Mutating a minibinder against a DUF1573 protein

A cysteine at the head of a Cys-Gly-Cys loop marks this site on a DUF1573 domain-containing protein from Bacteroidota. Beside it run strands rich in serine and threonine.

Target: MIIKKQVKTSCMRVLFITVLLATGLCSCNSEPSVLEIKGSDDSGSPEIKFTQLVHDFGKIEEGEKVACVFIFKNSGNKDLLISSATTSCGCTVPEFDDKPIPPGGDGKVEVVFDSVYRHGAQNKTITIMSNASKPMVILRIKAEVITKN

Starting binder: GLAEIGREYAERFVRRFDINDPRLDRIFERAIRELRRVERIRDPFEALREVDRIFRRMFRDIEEFAKEYPPRLQEAMEDFADEHYVEQMERLSQ

This is the structural model for those sequences.
């Protein structure tokens, strides 16, 4: 862990972050750290938990557009915000709710896969970035694209 | 650093597809330059978000570049991106 980041101002950064998450009372000039912290003053964070990380469309015919929904819950104690959903190609189009999701709230990522010009086994990734304590989640879709005789 | 990750991606791409095209070079050079700028970002979350944005843009630019190539080659370039993007993001999240 050590590594660098420690970093020149690590002591001041750690103090600032801890104050913001823990109590908000450590620094007289800090912003109101008692924002919308749900429940207690613990140093919690948003957490994102998907019900599944992989969706398999099975066999589909070339030219079909197929869609699925990845459902997630904010299992943390602060508002969760999805900042991006990224794929490596335009054949896979994610959509997500860009509003904050309160603790215990649900959200979804809708994914459309376009199989035009695709053949055989397909395995596509969607990278979800958020303000959760684990900021990156990788979702996958799978399909076997077949040609109609 | 981050710029080296981008350079490695570019080198592997060029070796895999053996394409010598200035447009592709410009796409990679832009991404590498932007990744070098991200190295100055101190907030780890902001830095990771910027890396993600830079790769997303690079993938879109490569997709547009690849439109003049046969569909099978386009698909191979996209598969290459899927294979190596996850690898790079995992390295960065550690």
């Amino acid at each position: 862990m050590i590594i660098k980041k420690q970093v020149k101002t690590s002591c001041m950064r750690v103090l600032f972050i801890t104050v913001l998450l823990a109590t908000g009372l450590c620094s007289c000039n800090s912003e109101p750290s008692v924002l919308e912290i749900k429940g207690s003053d613990d140093s919690g964070s948003p957490e994102i938990k998907f019900t599944q990380l992989v969706h398999d469309f099975g066999k589909i015919e070339e030219g079909e557009k197929v869609a699925c929904v990845f459902i997630f819950k904010n299992s943390g104690n602060k508002d969760l915000l999805i900042s991006s959903a990224t794929t490596s190609c335009g054949c896979t189009v994610p959509e997500f709710d860009d509003k904050p999701i309160p603790p215990g709230g649900d959200g979804k990522v809708e994914v459309v896969f376009d199989s035009v010009y695709r053949h055989g086994a397909q395995n596509k990734t969607i990278t979800i970035m958020s303000n959760a304590s684990k900021p990156m989640v990788i979702l996958r879709i799978k399909a076997e694209v077949i040609t109609k005789n | 650093g981050l710029a080296e990750i981008g350079r490695e991606y570019a080198e592997r791409f060029v070796r895999r597809f053996d394409i010598n095209d200035p447009r592709l070079d410009r796409i990679f050079e832009r991404a590498i330059r932007e990744l070098r700028r991200v190295e100055r970002i101190r907030d780890p979350f902001e830095a990771l978000r910027e890396v993600d944005r830079i790769f997303r843009r690079m993938f879109r630019d490569i997709e547009e570049f690849a439109k003049e190539y046969p569909p099978r080659l386009q698909e191979a370039m996209e598969d290459f991106a899927d294979e190596h993007y996850v690898e790079q993001m995992e390295r960065l999240s550690q």

The helical binder, our first lead, faces the site with helices 3 and 4. All structures and binding changes here are computed, not measured.

Trial 1. If we make D79Y/M89L, do we lose affinity? Prediction: yes, affinity falls. In the current lead, Asp79 forms a salt bridge with target Lys124, and Met89 packs on target Met136. Tyrosine cannot supply that charge, but the variant has no reliable pose, so the cause is uncertain.

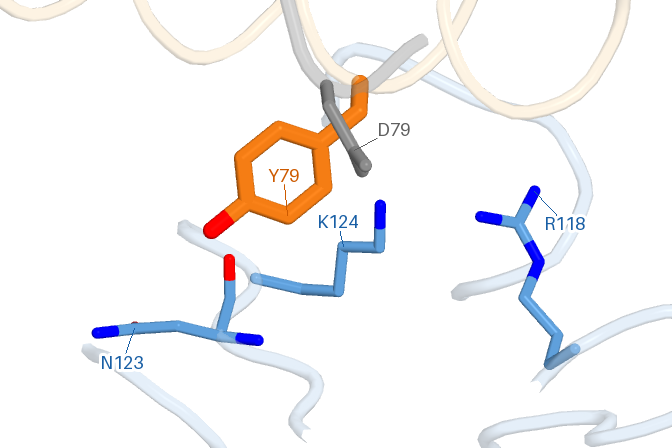
D79Y overlaid on the earlier pose near target Arg118, Asn123 and Lys124, with the old side chain gray, the new orange and target residues blue. In every panel, a dashed line is a polar contact in that particular model; the text goes by what most predictions agree on, which may be fewer bonds.

Trial 2. Does E75N/S93L improve recognition of the target? Prediction: yes, recognition improves. Glu75 lay against target Arg118 and hydrogen-bonded to target Gln122; Asn75 bonds to the arginine instead. Ser93 grazed target Met136, whereas Leu93 packs on target Met129 and Pro135, a nonpolar patch suited to leucine. The binder shifts, its Glu63 and Glu78 gaining salt bridges as Asp79 loses one. Both mutations carry forward.

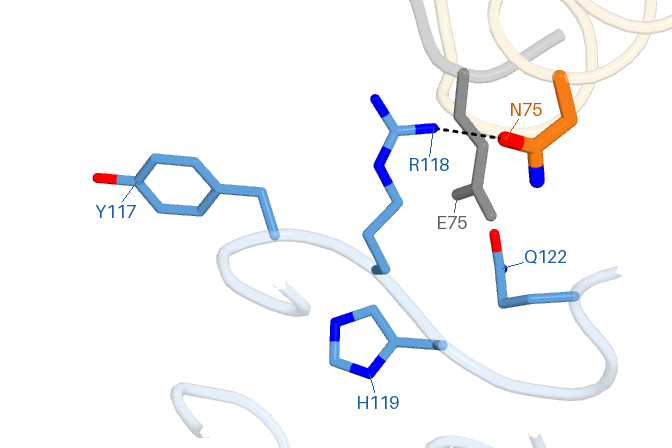
E75N beside target Tyr117, Arg118, His119 and Gln122.

Trial 3. Does E63D/L93V weaken or strengthen binding? Prediction: it weakens binding. Glu63, in helix 3, reached the target's Gly90 backbone and Arg118; the shorter aspartate only brushes the glycine. Val93 trades target Met129 for Met136 as the pose moves. Lost reach at either position could be responsible.

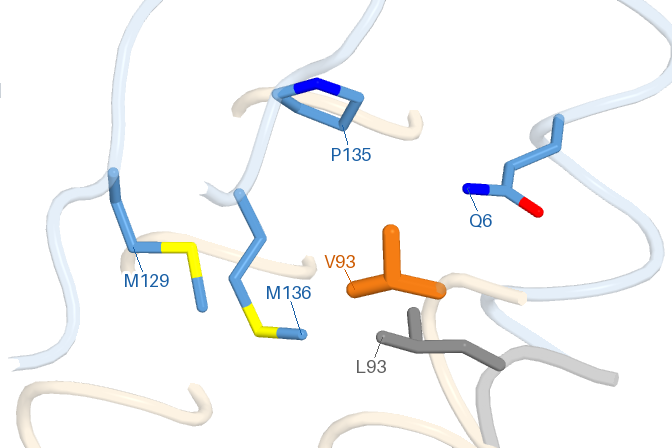
L93V with target Gln6, Met129, Pro135 and Met136.

Trial 4. Does making L48T/E63K cost affinity? Prediction: yes, affinity falls sharply. Leu48 packed on target Met129, and Glu63 paired with target Arg118. No dependable pose emerges, though a lysine facing that arginine would plausibly be repelled.

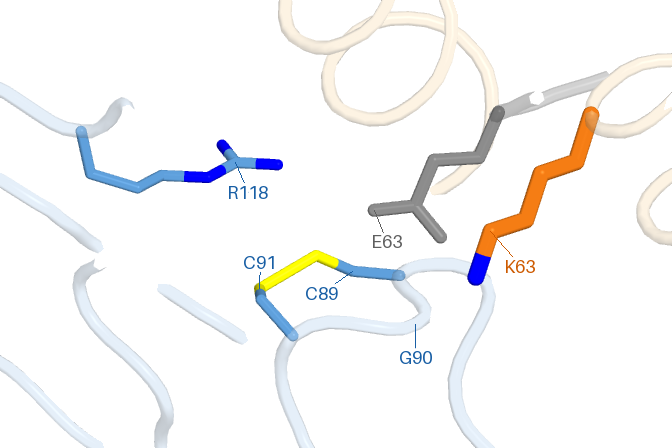
E63K near target Cys89, Gly90, Cys91 and Arg118.

Trial 5. Does L48N/R56W give better recognition? Prediction: no, recognition is about the same. Asn48 only skims target Met129, where leucine packed. Trp56 replaces arginine's hydrogen bond to the target's Ala85 backbone with a glancing contact, and binder Glu63 lets go of target Gly90. These contacts seem individually dispensable, but the current lead stays.

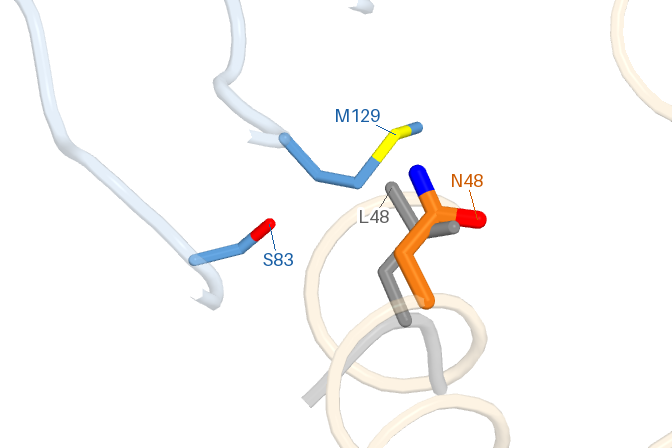
L48N beside target Ser83 and Met129.

Trial 6. Is binding weaker or stronger with D52T/D82E? Prediction: weaker. Asp52 touched target Ser84 and hydrogen-bonded to target Thr86; Thr52 merely packs on the latter. Glu82 keeps aspartate's bond to target Ser88 and adds one to target Thr125, but the pose moves and binder Leu93 leaves target Met129. The longer acid may fit only by displacing the helix.

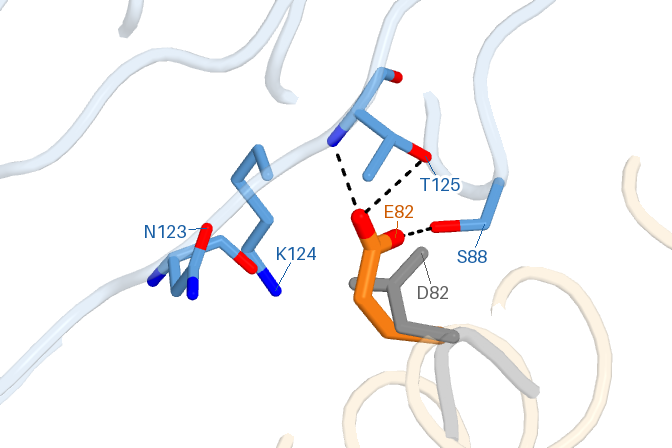
D82E near target Ser88, Asn123, Lys124 and Thr125, with the old binder overlaid on the new pose.

Trial 7. If we make D52R/E78D/L93Q, do we lose affinity? Prediction: yes, it drops. Arg52 lacks aspartate's hydrogen bond to target Thr86. Asp78 retains the salt bridges to target Arg118 and Lys124 but loses glutamate's contacts with target Ser88 and Cys89. Gln93 keeps target Pro135 but not Met129. Retaining those charge pairs is apparently not enough.

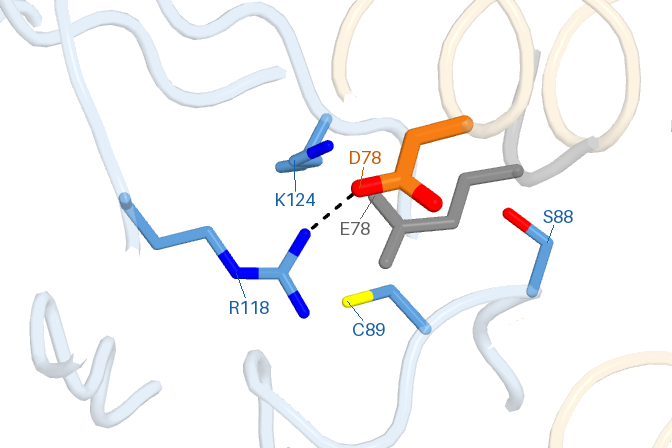
E78D among target Ser88, Cys89, Arg118 and Lys124.

Trial 8. Does E63I/E78L improve recognition? Prediction: no, recognition worsens. Both glutamates paired with target Arg118, and Glu78 also with target Lys124. Nonpolar replacements probably leave these charges without partners, although the pose is too uncertain to confirm it.

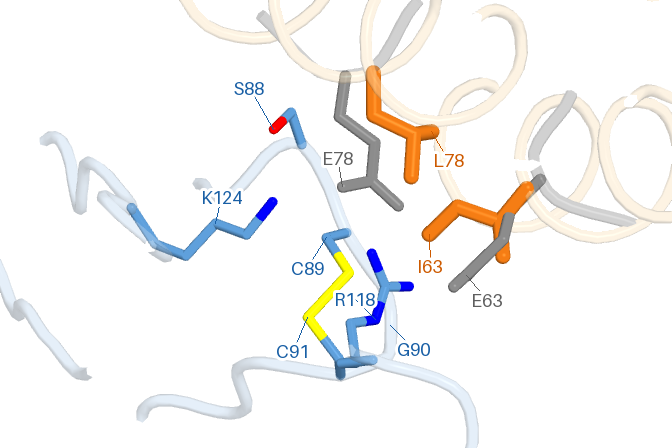
E78L and E63I overlaid on the earlier pose, near the target's Ser88 to Cys91, Arg118 and Lys124.

Trial 9. Does R60H/H84E weaken or strengthen binding? Prediction: it strengthens binding greatly. Neither position, in helices 3 and 4 respectively, holds a lasting target contact before or after. Binder Arg49 now rests on target Ser83, which hardly explains so large a gain. The added net negative charge might suit the site's basic residues. Both mutations are kept.

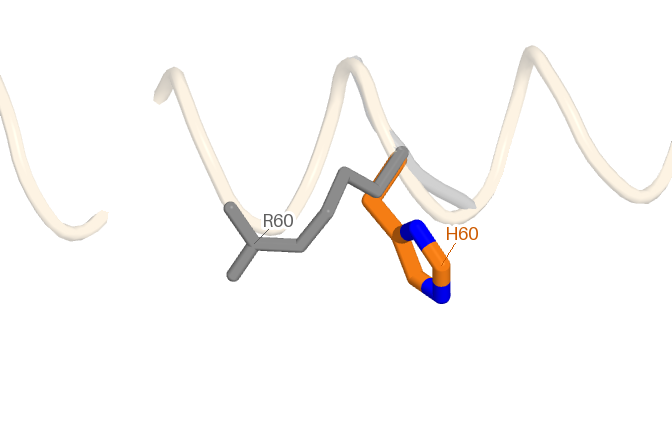
R60H with the old binder overlaid on the new pose and no target residue close enough to draw.

Trial 10. Do we lose affinity with F45R/L93N? Prediction: yes, a great deal. Phe45 packed on target Leu81, Ile82, Ser83 and Asn131; Arg45 instead bonds to the target's Ala132 backbone. Asn93 loses leucine's contact with target Met129, and the binder shifts. Polar groups are likely poor substitutes for this nonpolar packing.

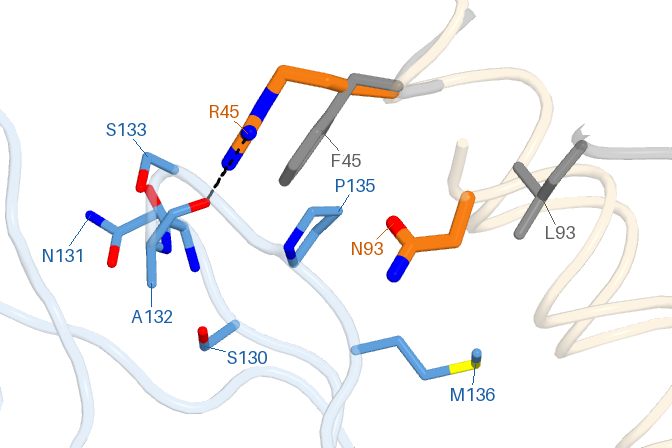
F45R and L93N near the target's Ser130 to Ser133, Pro135 and Met136, with the old binder overlaid on the new pose.

Trial 11. Does P44D/L93A confer better recognition? Prediction: no, recognition is much worse. Leu93 covered target Met129, Pro135 and Met136, while alanine scarcely reaches the proline. Lost packing is the visible explanation, though replacing Pro44 could affect helix 3 even without a steady target contact.

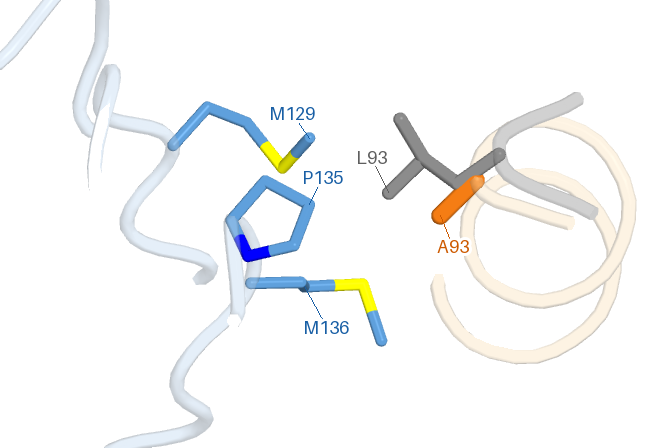
L93A facing target Met129, Pro135 and Met136.

Trial 12. Does Y9F/E90R weaken or strengthen binding? Prediction: it strengthens binding. Position 9, in helix 1, makes no steady target contact, and Arg90 packs on target Met136 as glutamate did. The gains appear elsewhere in helix 4: Asn75 and Asp79 engage target Lys124, and Glu83 pairs with target Arg140. The effect looks indirect, and both mutations join the current lead.

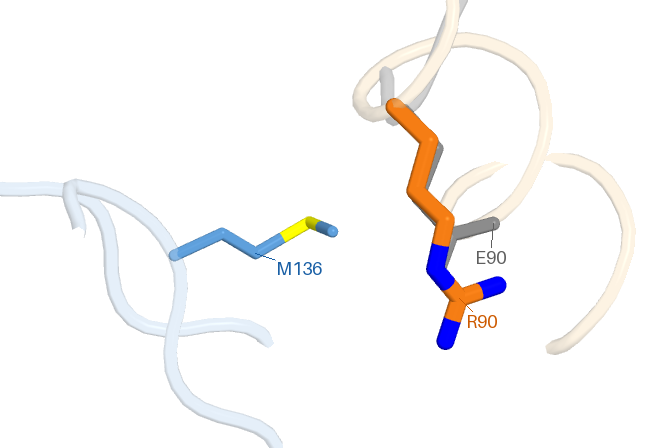
E90R beside target Met136.

Trial 13. If we make R49V/F59Y, do we lose affinity? Prediction: yes, it falls steeply. Val49 loses arginine's contact with target Ser83. Phe59 packed on target Thr87 and Ser88, but Tyr59 keeps only the serine, and binder Phe45 leaves its patch as the pose moves. The extra hydroxyl may be hard to accommodate, though its effect is not isolated.

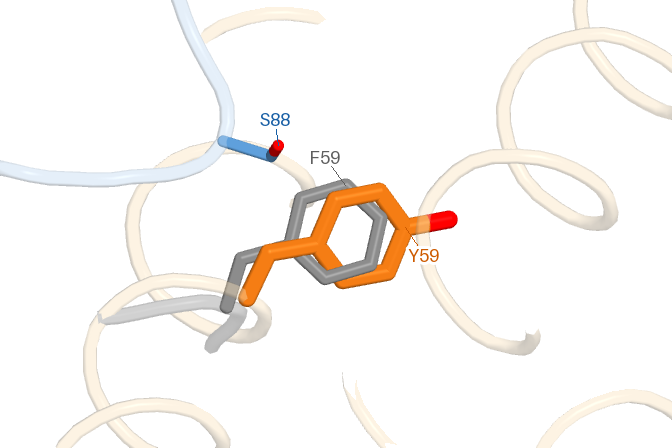
F59Y beside target Ser88, with the old binder overlaid on the new pose.

Trial 14. Does R56I/L93S improve recognition? Prediction: no, it worsens. Ile56 packs on target Thr86, which arginine barely met, but Ser93 retains only target Met136 from leucine's patch. The binder shifts, moving its Phe45 to target Pro135. The new packing apparently fails to repay what is lost.

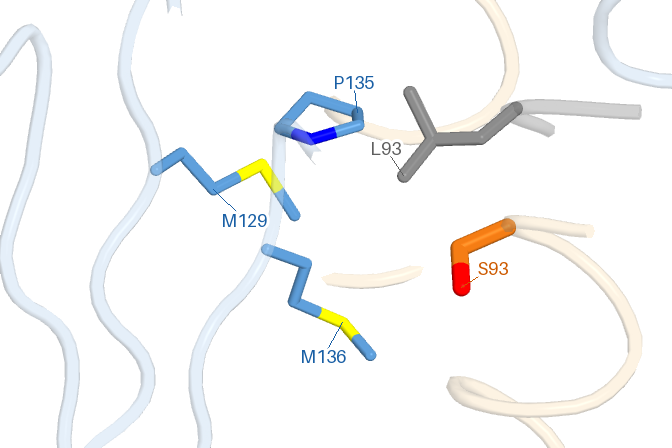
L93S near target Met129, Pro135 and Met136.

Trial 15. Does R56I/F59L/L93S weaken or strengthen binding? Prediction: it strengthens binding. Ile56 and Ser93 make the same contacts as in trial 14, so F59L makes the difference in this background. Leu59 keeps target Ser88 and gives up Thr87, while binder Phe45 and Asp52 settle on target Met129. The smaller side chain may let helix 3 reseat and cover the methionine that Leu93 vacated. All three mutations are kept.

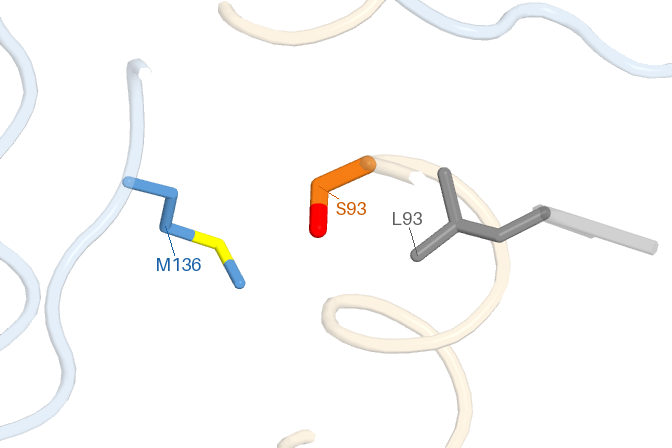
L93S beside target Met136, with the old binder overlaid on the new pose.

This design is the best overall, predicted to bind far better than the start, with a confidently modelled interface. It carries Y9F/R56I/F59L/R60H/E75N/H84E/E90R, with position 93 back at serine.

Final binder: GLAEIGREFAERFVRRFDINDPRLDRIFERAIRELRRVERIRDPFEALREVDRIFIRMLHDIEEFAKEYPPRLQNAMEDFADEEYVEQMRRLSQ

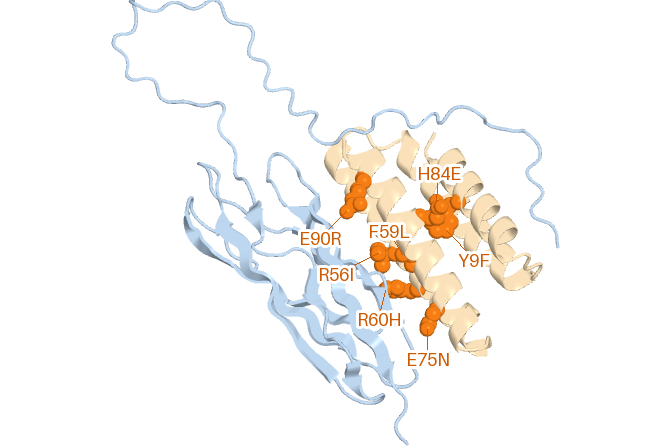
The final complex, with the target pale blue, the binder pale orange and side chains that differ from the start as orange spheres.

What does this target want? The predictions favor glutamates at binder positions 63 and 78, facing target Arg118 and Lys124. Shorter, nonpolar or positive replacements fared worse wherever tried, though always alongside other mutations. They also favor small polar partners for the strands: Asp52 for target Thr86, Asp82 for target Ser88 and Thr125, and Asn75 for target Gln122. Binder Glu83 adds a salt bridge to target Arg140.

The target's Met129, Pro135 and Met136 appear to want nonpolar cover, finally supplied by binder Phe45, Leu48 and Met89, with Val86 on target Ile138. Binder Ile56 and Leu59 fit against target Thr86 and Ser88. The predictions discourage arginine at binder position 45, tyrosine at 59, and giving up Leu93 unless another side chain takes over its packing. They also favor binder His60 and Glu84 together, a gain that direct contacts did not explain.